Substitutions in a minibinder against a Methanothrix RelE family toxin

Target, a type II toxin-antitoxin system RelE family toxin from Methanothrix sp.: MSRRVVIDRKALKYLSDLPEKSQRIIRELCHALAEDPFPGQGSDKELLHLEFRLYRLHVGRSFTVFYQIREEEGQIRILDIVTIEKAHKLYKHFEG

Starting design, an 88-residue minibinder: MFEELDKSDEKTAMGKALINLMNLAYLVEEEEKKGNKEKIEAYLLYFIRINSPEMIEKVEEKVKKAGNFSPELLSIFERLKEVRKEYQ

The predicted pose of the binder on its target:
């Protein structure tokens, strides 16, 4: 059975607002998670927390995709897509 | 394209909280290099505002039990407690 890739609503909005080239690259690599979500020899995928089933995927030098492997639901859950710039924007409004 | 996630559960919520904690730890580290204590405090207060104390305690327990997180990330839990005391 192939896994389905599902995405958090806020992560989808962020992805949709990115430049077209970035969107294509991220969508392609996230879809590849359906077939191969586990870390291997390379350094592009990494387990973060086993109990939370939380992993990260590095996309080029610019983006990190945080995802969850849910084998019982047949799902890969894309939880967040982050850059350094996004992290700064996320916390910036509490300065007011 | 992508199907939208329509159900959340505790593992997903805990995963998101850990992601937010990792982002917070990164921002705090950046501002410590600059000596910007006021900005660090603002970041910590925002995190407390968007996450319940119960969620923060659960994340702390699970992150410490895993044993593979950096001292910098782990230090954030103590800093959150300090800021919470100050602002009650």
């Amino acid at each position: 059975m192939s896994r389905r890739v599902v995405i958090d609503r806020k992560a989808l909005k962020y992805l949709s607002d990115l430049p077209e080239k970035s969107q294509r690259i991220i969508r392609e690599l996230c879809h590849a998670l359906a077939e191969d979500p586990f870390p291997g020899q390379g350094s592009d995928k990494e387990l973060l927390h086993l109990e939370f089933r939380l992993y990260r995927l590095h996309v080029g030098r610019s983006f990190t995709v945080f995802y969850q492997i849910r084998e019982e639901e047949g799902q890969i859950r894309i939880l967040d897509i982050v850059t350094i710039e996004k992290a700064h924007k996320l916390y910036k409004h509490f300065e007011g | 394209m992508f199907e939208e996630l329509d159900k959340s559960d505790e593992k997903t919520a805990m995963g998101k909280a850990l992601i937010n904690l990792m982002n917070l730890a990164y921002l705090v580290e950046e501002e410590e290099k600059k000596g910007n204590k006021e900005k660090i405090e603002a970041y910590l207060l925002y995190f407390i505002r968007i996450n319940s104390p119960e969620m923060i305690e659960k994340v702390e327990e699970k992150v410490k039990k895993a044993g593979n997180f950096s001292p910098e990330l782990l230090s954030i839990f103590e800093r959150l407690k300090e800021v919470r005391k100050e602002y009650q």

The site ran across the target's strands and onto its C-terminal region. The binder's N-terminal loop lay along target Val5 to Ile7, its first helix crossed target Phe52, Leu54, Phe66 and Leu79, and its second helix reached target Tyr91 and Phe94. All structures and changes in binding described here were computed, and none was measured. Each round altered the baseline, the best binder up to that point.

Round 1 made p.Tyr43Phe in the second helix, where the tyrosine rested against target Tyr91. The prediction was essentially unchanged, and the baseline stayed. Phenylalanine kept the same contact, which suggested that the hydroxyl contributed little.

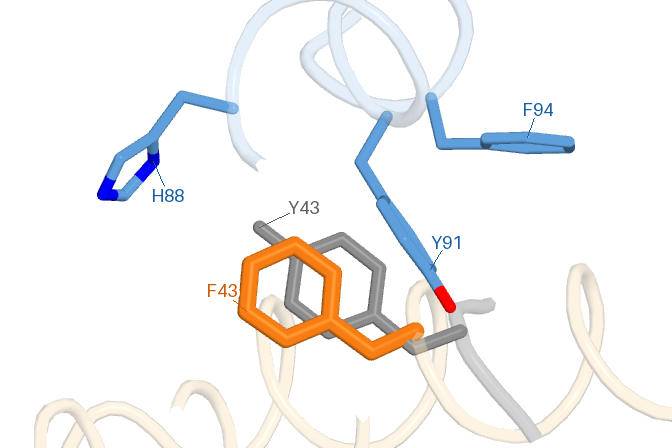
The p.Tyr43Phe site with target His88, Tyr91 and Phe94, with the old side chain gray, the new one orange and target residues blue. The close-ups each come from a single predicted structure, whose polar contacts are dashed; a bond that most other predictions lack is treated as absent in the text.

Round 2 combined p.Glu4Tyr + p.Lys7Phe in the N-terminal loop. Glu4 had leaned on target Arg9, and Lys7 had only grazed target Arg77. The pair came out behind in the prediction and was dropped. Tyr4 stayed against target Arg9 while Phe7 spread over target Val6, Ile7, Asp8 and Arg77, but the pose shifted and binder Leu5 lost target Arg77. The added bulk may have displaced existing packing, though neither substitution could be blamed alone.

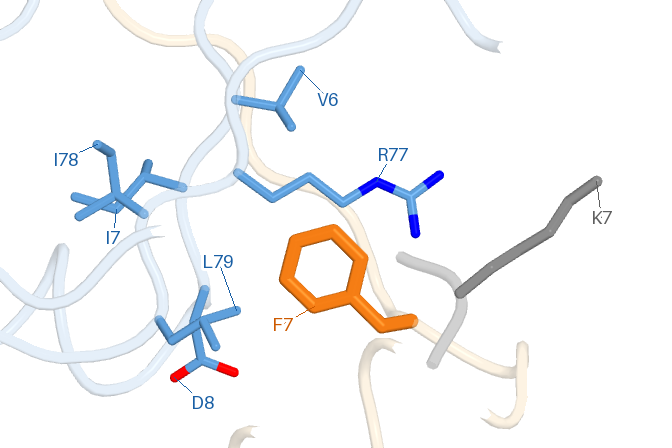
The p.Lys7Phe site with target Val6, Ile7, Asp8, Arg77, Ile78 and Leu79.

Round 3 tried p.Ile19Gln in the first helix, where isoleucine sat against target Leu54, Phe66, Leu79 and Asp80. This was predicted to destabilize the complex severely and was rejected. The variant could not be placed reliably on the target. A polar amide on this mostly hydrophobic patch would probably give up water without finding good hydrogen-bond partners.

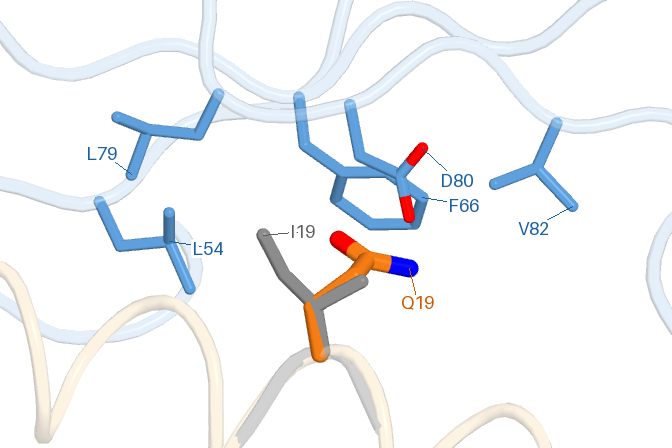
The p.Ile19Gln variant laid onto the earlier pose, with target Leu54, Phe66, Leu79, Asp80 and Val82.

Round 4 paired p.Lys11Tyr + p.Gly15Trp, also in the first helix. Lys11 had lain against the like-charged target Arg53, with a backbone hydrogen bond to target Gln68, while Gly15 just skimmed target Phe52, Leu54 and Leu79. The variant fell far behind in the prediction and was discarded. Tyr11 met target Arg70, and Trp15 occupied the patch used by binder Ile19. The pose moved, and binder Thr12, Met14 and Lys16 lost contacts. Tryptophan may have wedged the helix out of place, but its effect was not separated from the tyrosine's.

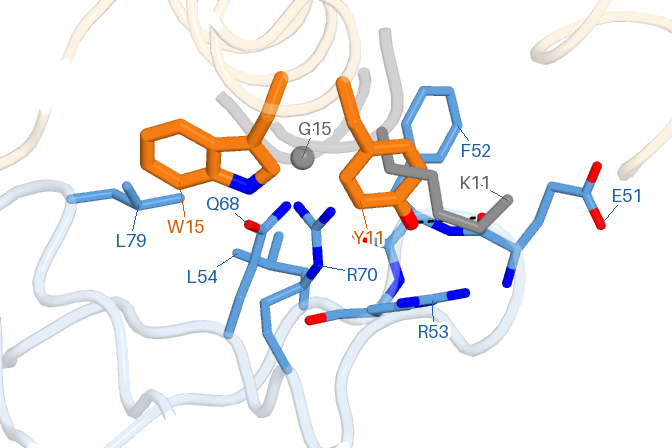
The p.Lys11Tyr + p.Gly15Trp sites with target Glu51, Phe52, Arg53, Leu54, Gln68, Arg70 and Leu79.

Round 5 introduced p.Leu18Val + p.Lys39Asn. Leu18, in the first helix, had touched target His49, Phe52 and Leu54, and Lys39, in the second, had formed a salt bridge with target Glu95. The prediction put the pair behind, so it was not kept. The shorter valine no longer reached target His49, asparagine found no lasting partner, and binder Ala42 left target Phe94. Either the lost packing or the lost charge pair could have been responsible.

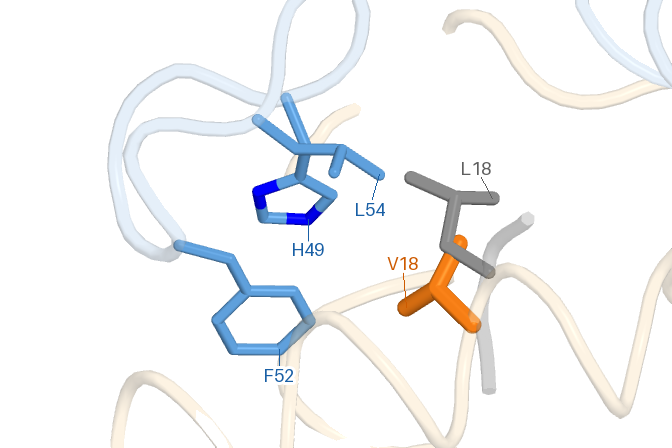
The p.Leu18Val site with target His49, Phe52 and Leu54.

Round 6 tested p.Glu4Gln alone, at the loop residue beside target Arg9. Predicted binding held level, and the baseline stood. Glutamine settled against target Leu12 instead, so the negative charge here seemed dispensable.

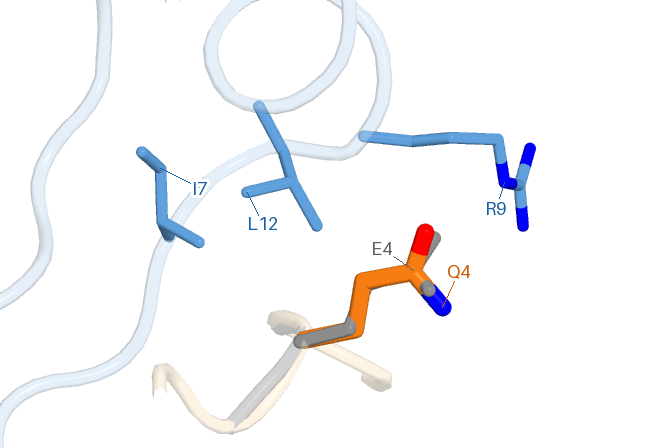
The p.Glu4Gln site with target Ile7, Arg9 and Leu12.

Round 7 made p.Phe47Leu in the second helix, where the ring only brushed target Tyr91. It was predicted to destabilize the complex and was set aside. Leucine made no persistent target contact, and binder Ala42 lost target Phe94. So light a contact hardly explained the result; the ring may have supported the binder's own helix packing.

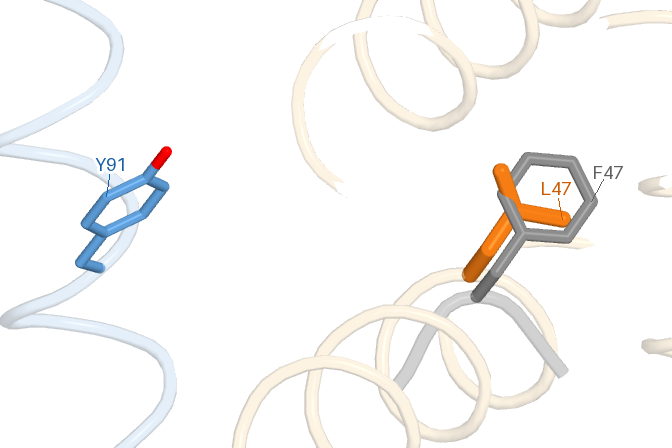
The p.Phe47Leu site with target Tyr91.

Round 8 brought p.Leu5Glu + p.Asn20Asp. Leu5, in the loop, had lain against target Val6 and Arg77 and paired its backbone with target Ile7. Asn20, in the first helix, had a backbone hydrogen bond to target Tyr91. This variant came out ahead in the prediction and became the baseline. Glu5 kept the backbone pairing and formed a salt bridge with target Arg77, despite sitting near target Asp8, while Asp20 had no regular partner. The pose shifted: binder Glu3 gained a backbone bond to target Val5, and binder Lys11 reached target Arg70 and Glu72, though binder Leu18 lost target Leu54. Better charge matching along the strand was a plausible cause, but neither substitution was tested alone.

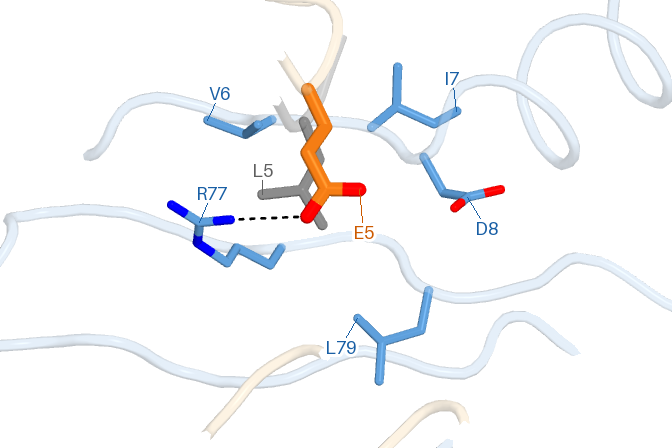
The p.Leu5Glu site with target Val6, Ile7, Asp8, Arg77 and Leu79.

Round 9 applied p.Lys11Leu to this baseline, in which the lysine lay against target Arg53 and Arg70 and formed a salt bridge with target Glu72. The variant came out behind in the prediction and was dropped. Leucine kept the arginine contacts and the backbone bond to target Gln68, and added target Phe52, but lost the salt bridge. A nonpolar side chain may have been a poor fit among so many charges.

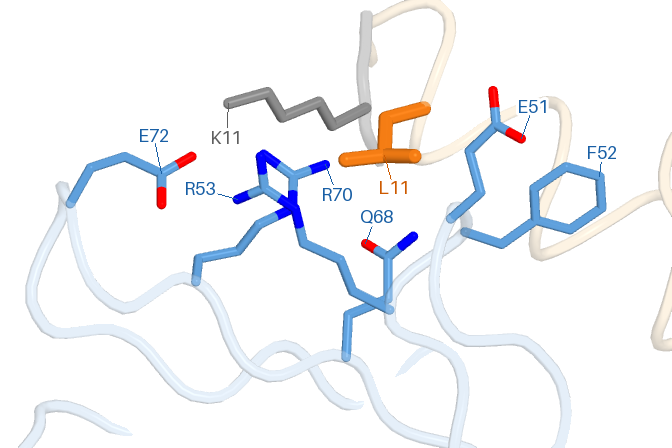
The p.Lys11Leu site with target Glu51, Phe52, Arg53, Gln68, Arg70 and Glu72.

Round 10 reversed a charge in the first helix with p.Glu29Arg. The glutamate had formed a salt bridge with target Lys92 and a hydrogen bond with target His93. A large destabilization of the complex was predicted, and Glu29 was retained. Arginine lost both interactions and put a positive charge beside target Lys92, while binder Asn23 and Asn68 lost their holds on target Leu90 and Glu95. Repulsion probably loosened the grip on the target's C-terminal end.

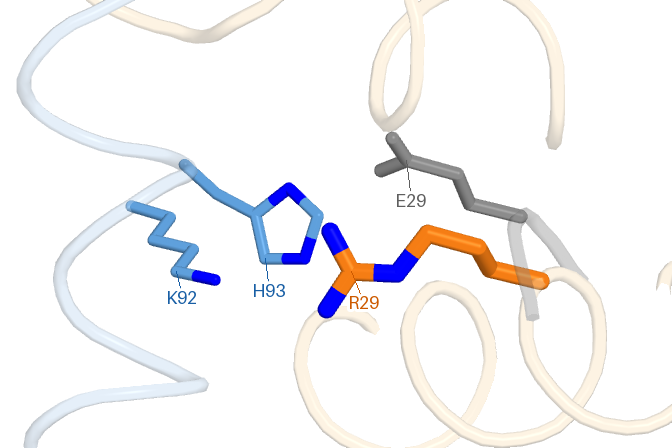
The p.Glu29Arg site with target Lys92 and His93.

Round 11 made p.Lys11Glu, replacing the lysine that lay between target Arg53, Arg70 and Glu72. The prediction showed no clear difference, so lysine stayed. Glutamate kept target Arg53 and the backbone bond to target Gln68, while binder Thr12 traded its hydrogen bond from target Arg77 to Gln68. The salt bridge to target Glu72 was gone, but so was the like-charge pairing with target Arg53. Taken with the leucine result, this suggested that either charge suited this mixed surface better than a hydrophobic group.

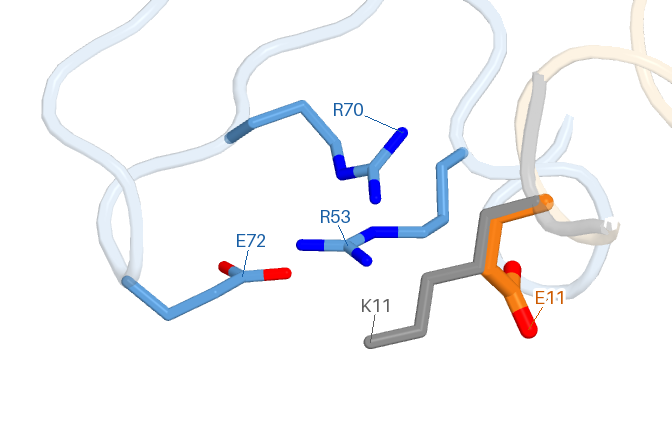
The p.Lys11Glu site with target Arg53, Arg70 and Glu72.

Round 12 tested p.Asp9Glu just before the first helix, where aspartate formed a salt bridge with target Arg70 and lay close to target Glu73. The prediction left it far behind, and it was discarded. No dependable pose emerged, so there were no contacts to explain the loss. With charge unchanged, length was the likely issue: the shorter aspartate may have positioned its carboxylate precisely or capped the helix.

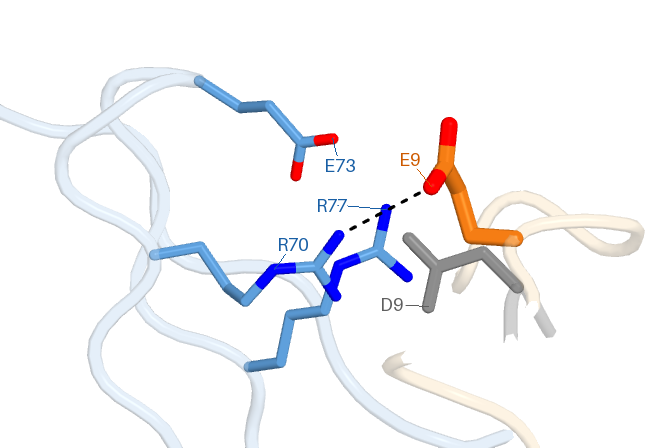
The p.Asp9Glu site with target Arg70, Glu73 and Arg77.

Round 13 changed the binder's first residue with p.Met1Asp, where methionine had rested on target His31. The substitution was predicted to stabilize the complex and joined the baseline. Aspartate made only glancing contact with target Arg27 and His31, too little to explain the gain directly. A longer-range attraction to the arginine may have helped.

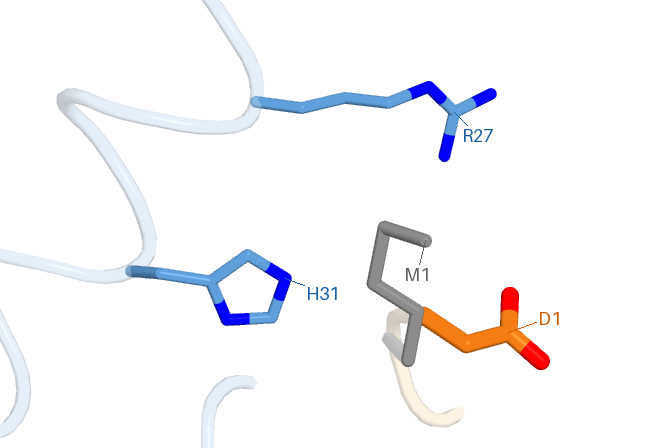
The p.Met1Asp site with target Arg27 and His31.

Round 14 combined p.Glu5Ile + p.Leu18Phe. Glu5 had held the salt bridge to target Arg77, and Leu18 by then touched only target Phe52. The pair came out behind in the prediction and was not adopted. Ile5 kept its backbone pairing and lay across target Val6, Ile7, Asp8 and Arg77, while Phe18 reached target His49, Phe52, Leu54 and Phe94. The Arg77 salt bridge disappeared, as did binder Glu3's backbone bond to target Val5 and binder Glu30's salt bridge to target Lys92. The extra packing apparently did not repay these polar losses.

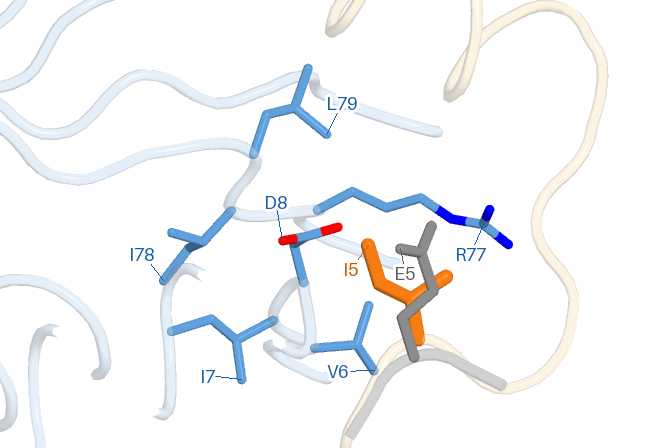
The p.Glu5Ile site with target Val6, Ile7, Asp8, Arg77, Ile78 and Leu79.

Round 15 tried p.Leu18Phe + p.Tyr46Phe, replacing the leucine on target Phe52 and a second-helix tyrosine that scarcely reached target Lys10. These were predicted to destabilize the complex, and the baseline remained. Phe18 made the same broad contacts as before, and Phe46 had no consistent partner. Binder Glu30 again lost target Lys92, and binder Glu72 left target His93. The recurring loss pointed tentatively to Phe18.

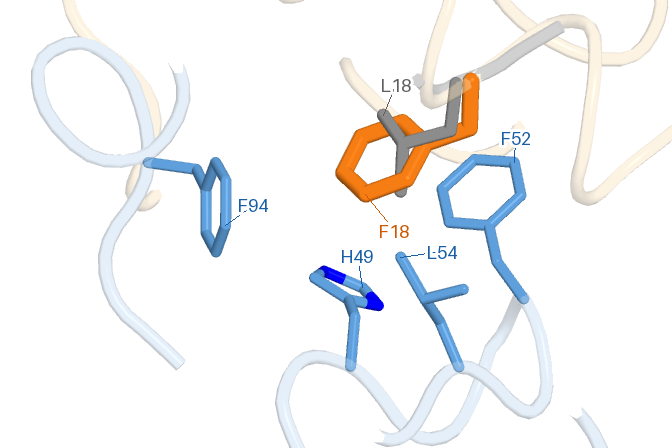
The p.Leu18Phe site with target His49, Phe52, Leu54 and Phe94.

Round 16 repeated p.Lys11Leu on the baseline carrying Asp1, where lysine still met target Arg53, Arg70 and Glu72. Once more it came out behind in the prediction and was dropped. Leucine again gained target Phe52 and gave up the salt bridge, and binder Asn68 lost a hydrogen bond to the backbone of target Glu95. The repeat supported a preference for a charged side chain here.

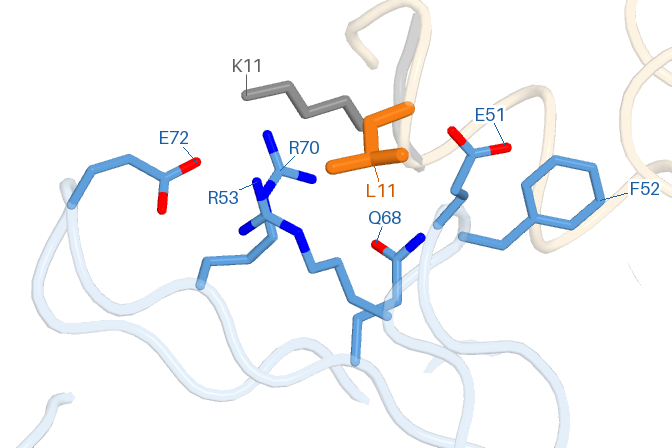
The p.Lys11Leu site with target Glu51, Phe52, Arg53, Gln68, Arg70 and Glu72.

Round 17 isolated p.Leu18Phe, at the leucine resting on target Phe52. Alone, it was predicted to destabilize the complex and was rejected. The ring again reached target His49, Leu54 and Phe94 as well, and binder Glu30 again lost its salt bridge to target Lys92. The larger side chain probably nudged the target's C-terminal region out of place. It could therefore account for the setbacks in rounds 14 and 15, leaving the effect of Ile5 unresolved.

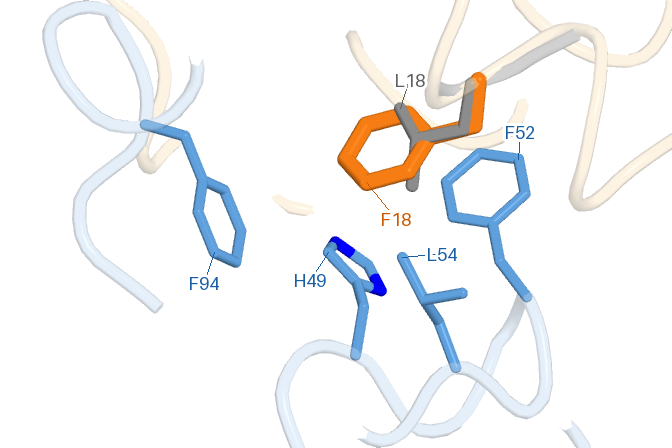
The p.Leu18Phe substitution on its own, with target His49, Phe52, Leu54 and Phe94.

Round 18 paired p.Glu4Ile + p.Tyr46Phe. Glu4 now lay against target Arg9 and Leu12, with a salt bridge to the arginine, and Tyr46 lightly touched target Lys10. The prediction was about even, and the baseline was kept. Ile4 retained the packing without the salt bridge, and Phe46 stayed clear of the target. Binder Phe2 lost target Leu15 and binder Glu30 lost target Lys92, so that salt bridge alone probably did not explain the Phe18 results. Both substituted positions seemed tolerant, unless their effects cancelled.

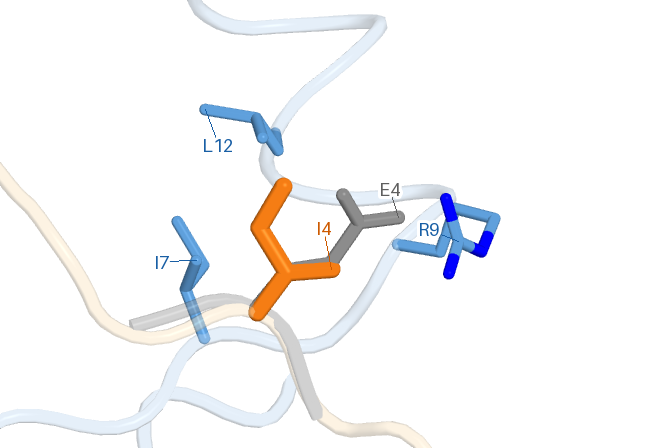
The p.Glu4Ile site with target Ile7, Arg9 and Leu12.

The best design overall came from round 13 and carried p.Met1Asp + p.Leu5Glu + p.Asn20Asp. It came out ahead of the start in the prediction, with a confidently modelled interface.

Final design: DFEEEDKSDEKTAMGKALIDLMNLAYLVEEEEKKGNKEKIEAYLLYFIRINSPEMIEKVEEKVKKAGNFSPELLSIFERLKEVRKEYQ

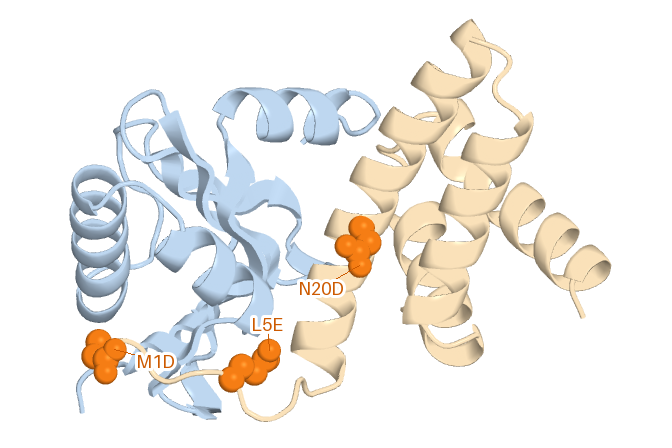
The whole final complex, with the target pale blue, the binder pale orange and the side chains that differ from the start as orange spheres.

The predictions favored a hydrophobic center flanked by well-placed acids. At the center, binder Ile19 covered target Leu54, Phe66 and Leu79, and Leu18 offered a moderately sized nonpolar side chain to target Phe52. On one flank, the loop paired its backbone with target Val5 and Ile7, anchored by Phe2, which was never varied. There the preferred residues were Asp9 at target Arg70, Asp1 near target Arg27, and Glu5 at target Arg77, the last supported only in combination with Asp20. On the other flank, target Lys92 and His93 favored the acidic binder Glu29. Binder position 11 accepted either charge, and position 4 tolerated uncharged replacements.

The predictions argued against glutamine at binder position 19, a longer acid at 9, a positive charge at 29, and leucine at 11 or 47. They also disfavored an aromatic ring at 18 and, on the evidence of paired substitutions only, at 7 and 15. Bulky side chains that touched more of this target repeatedly came out behind in the prediction.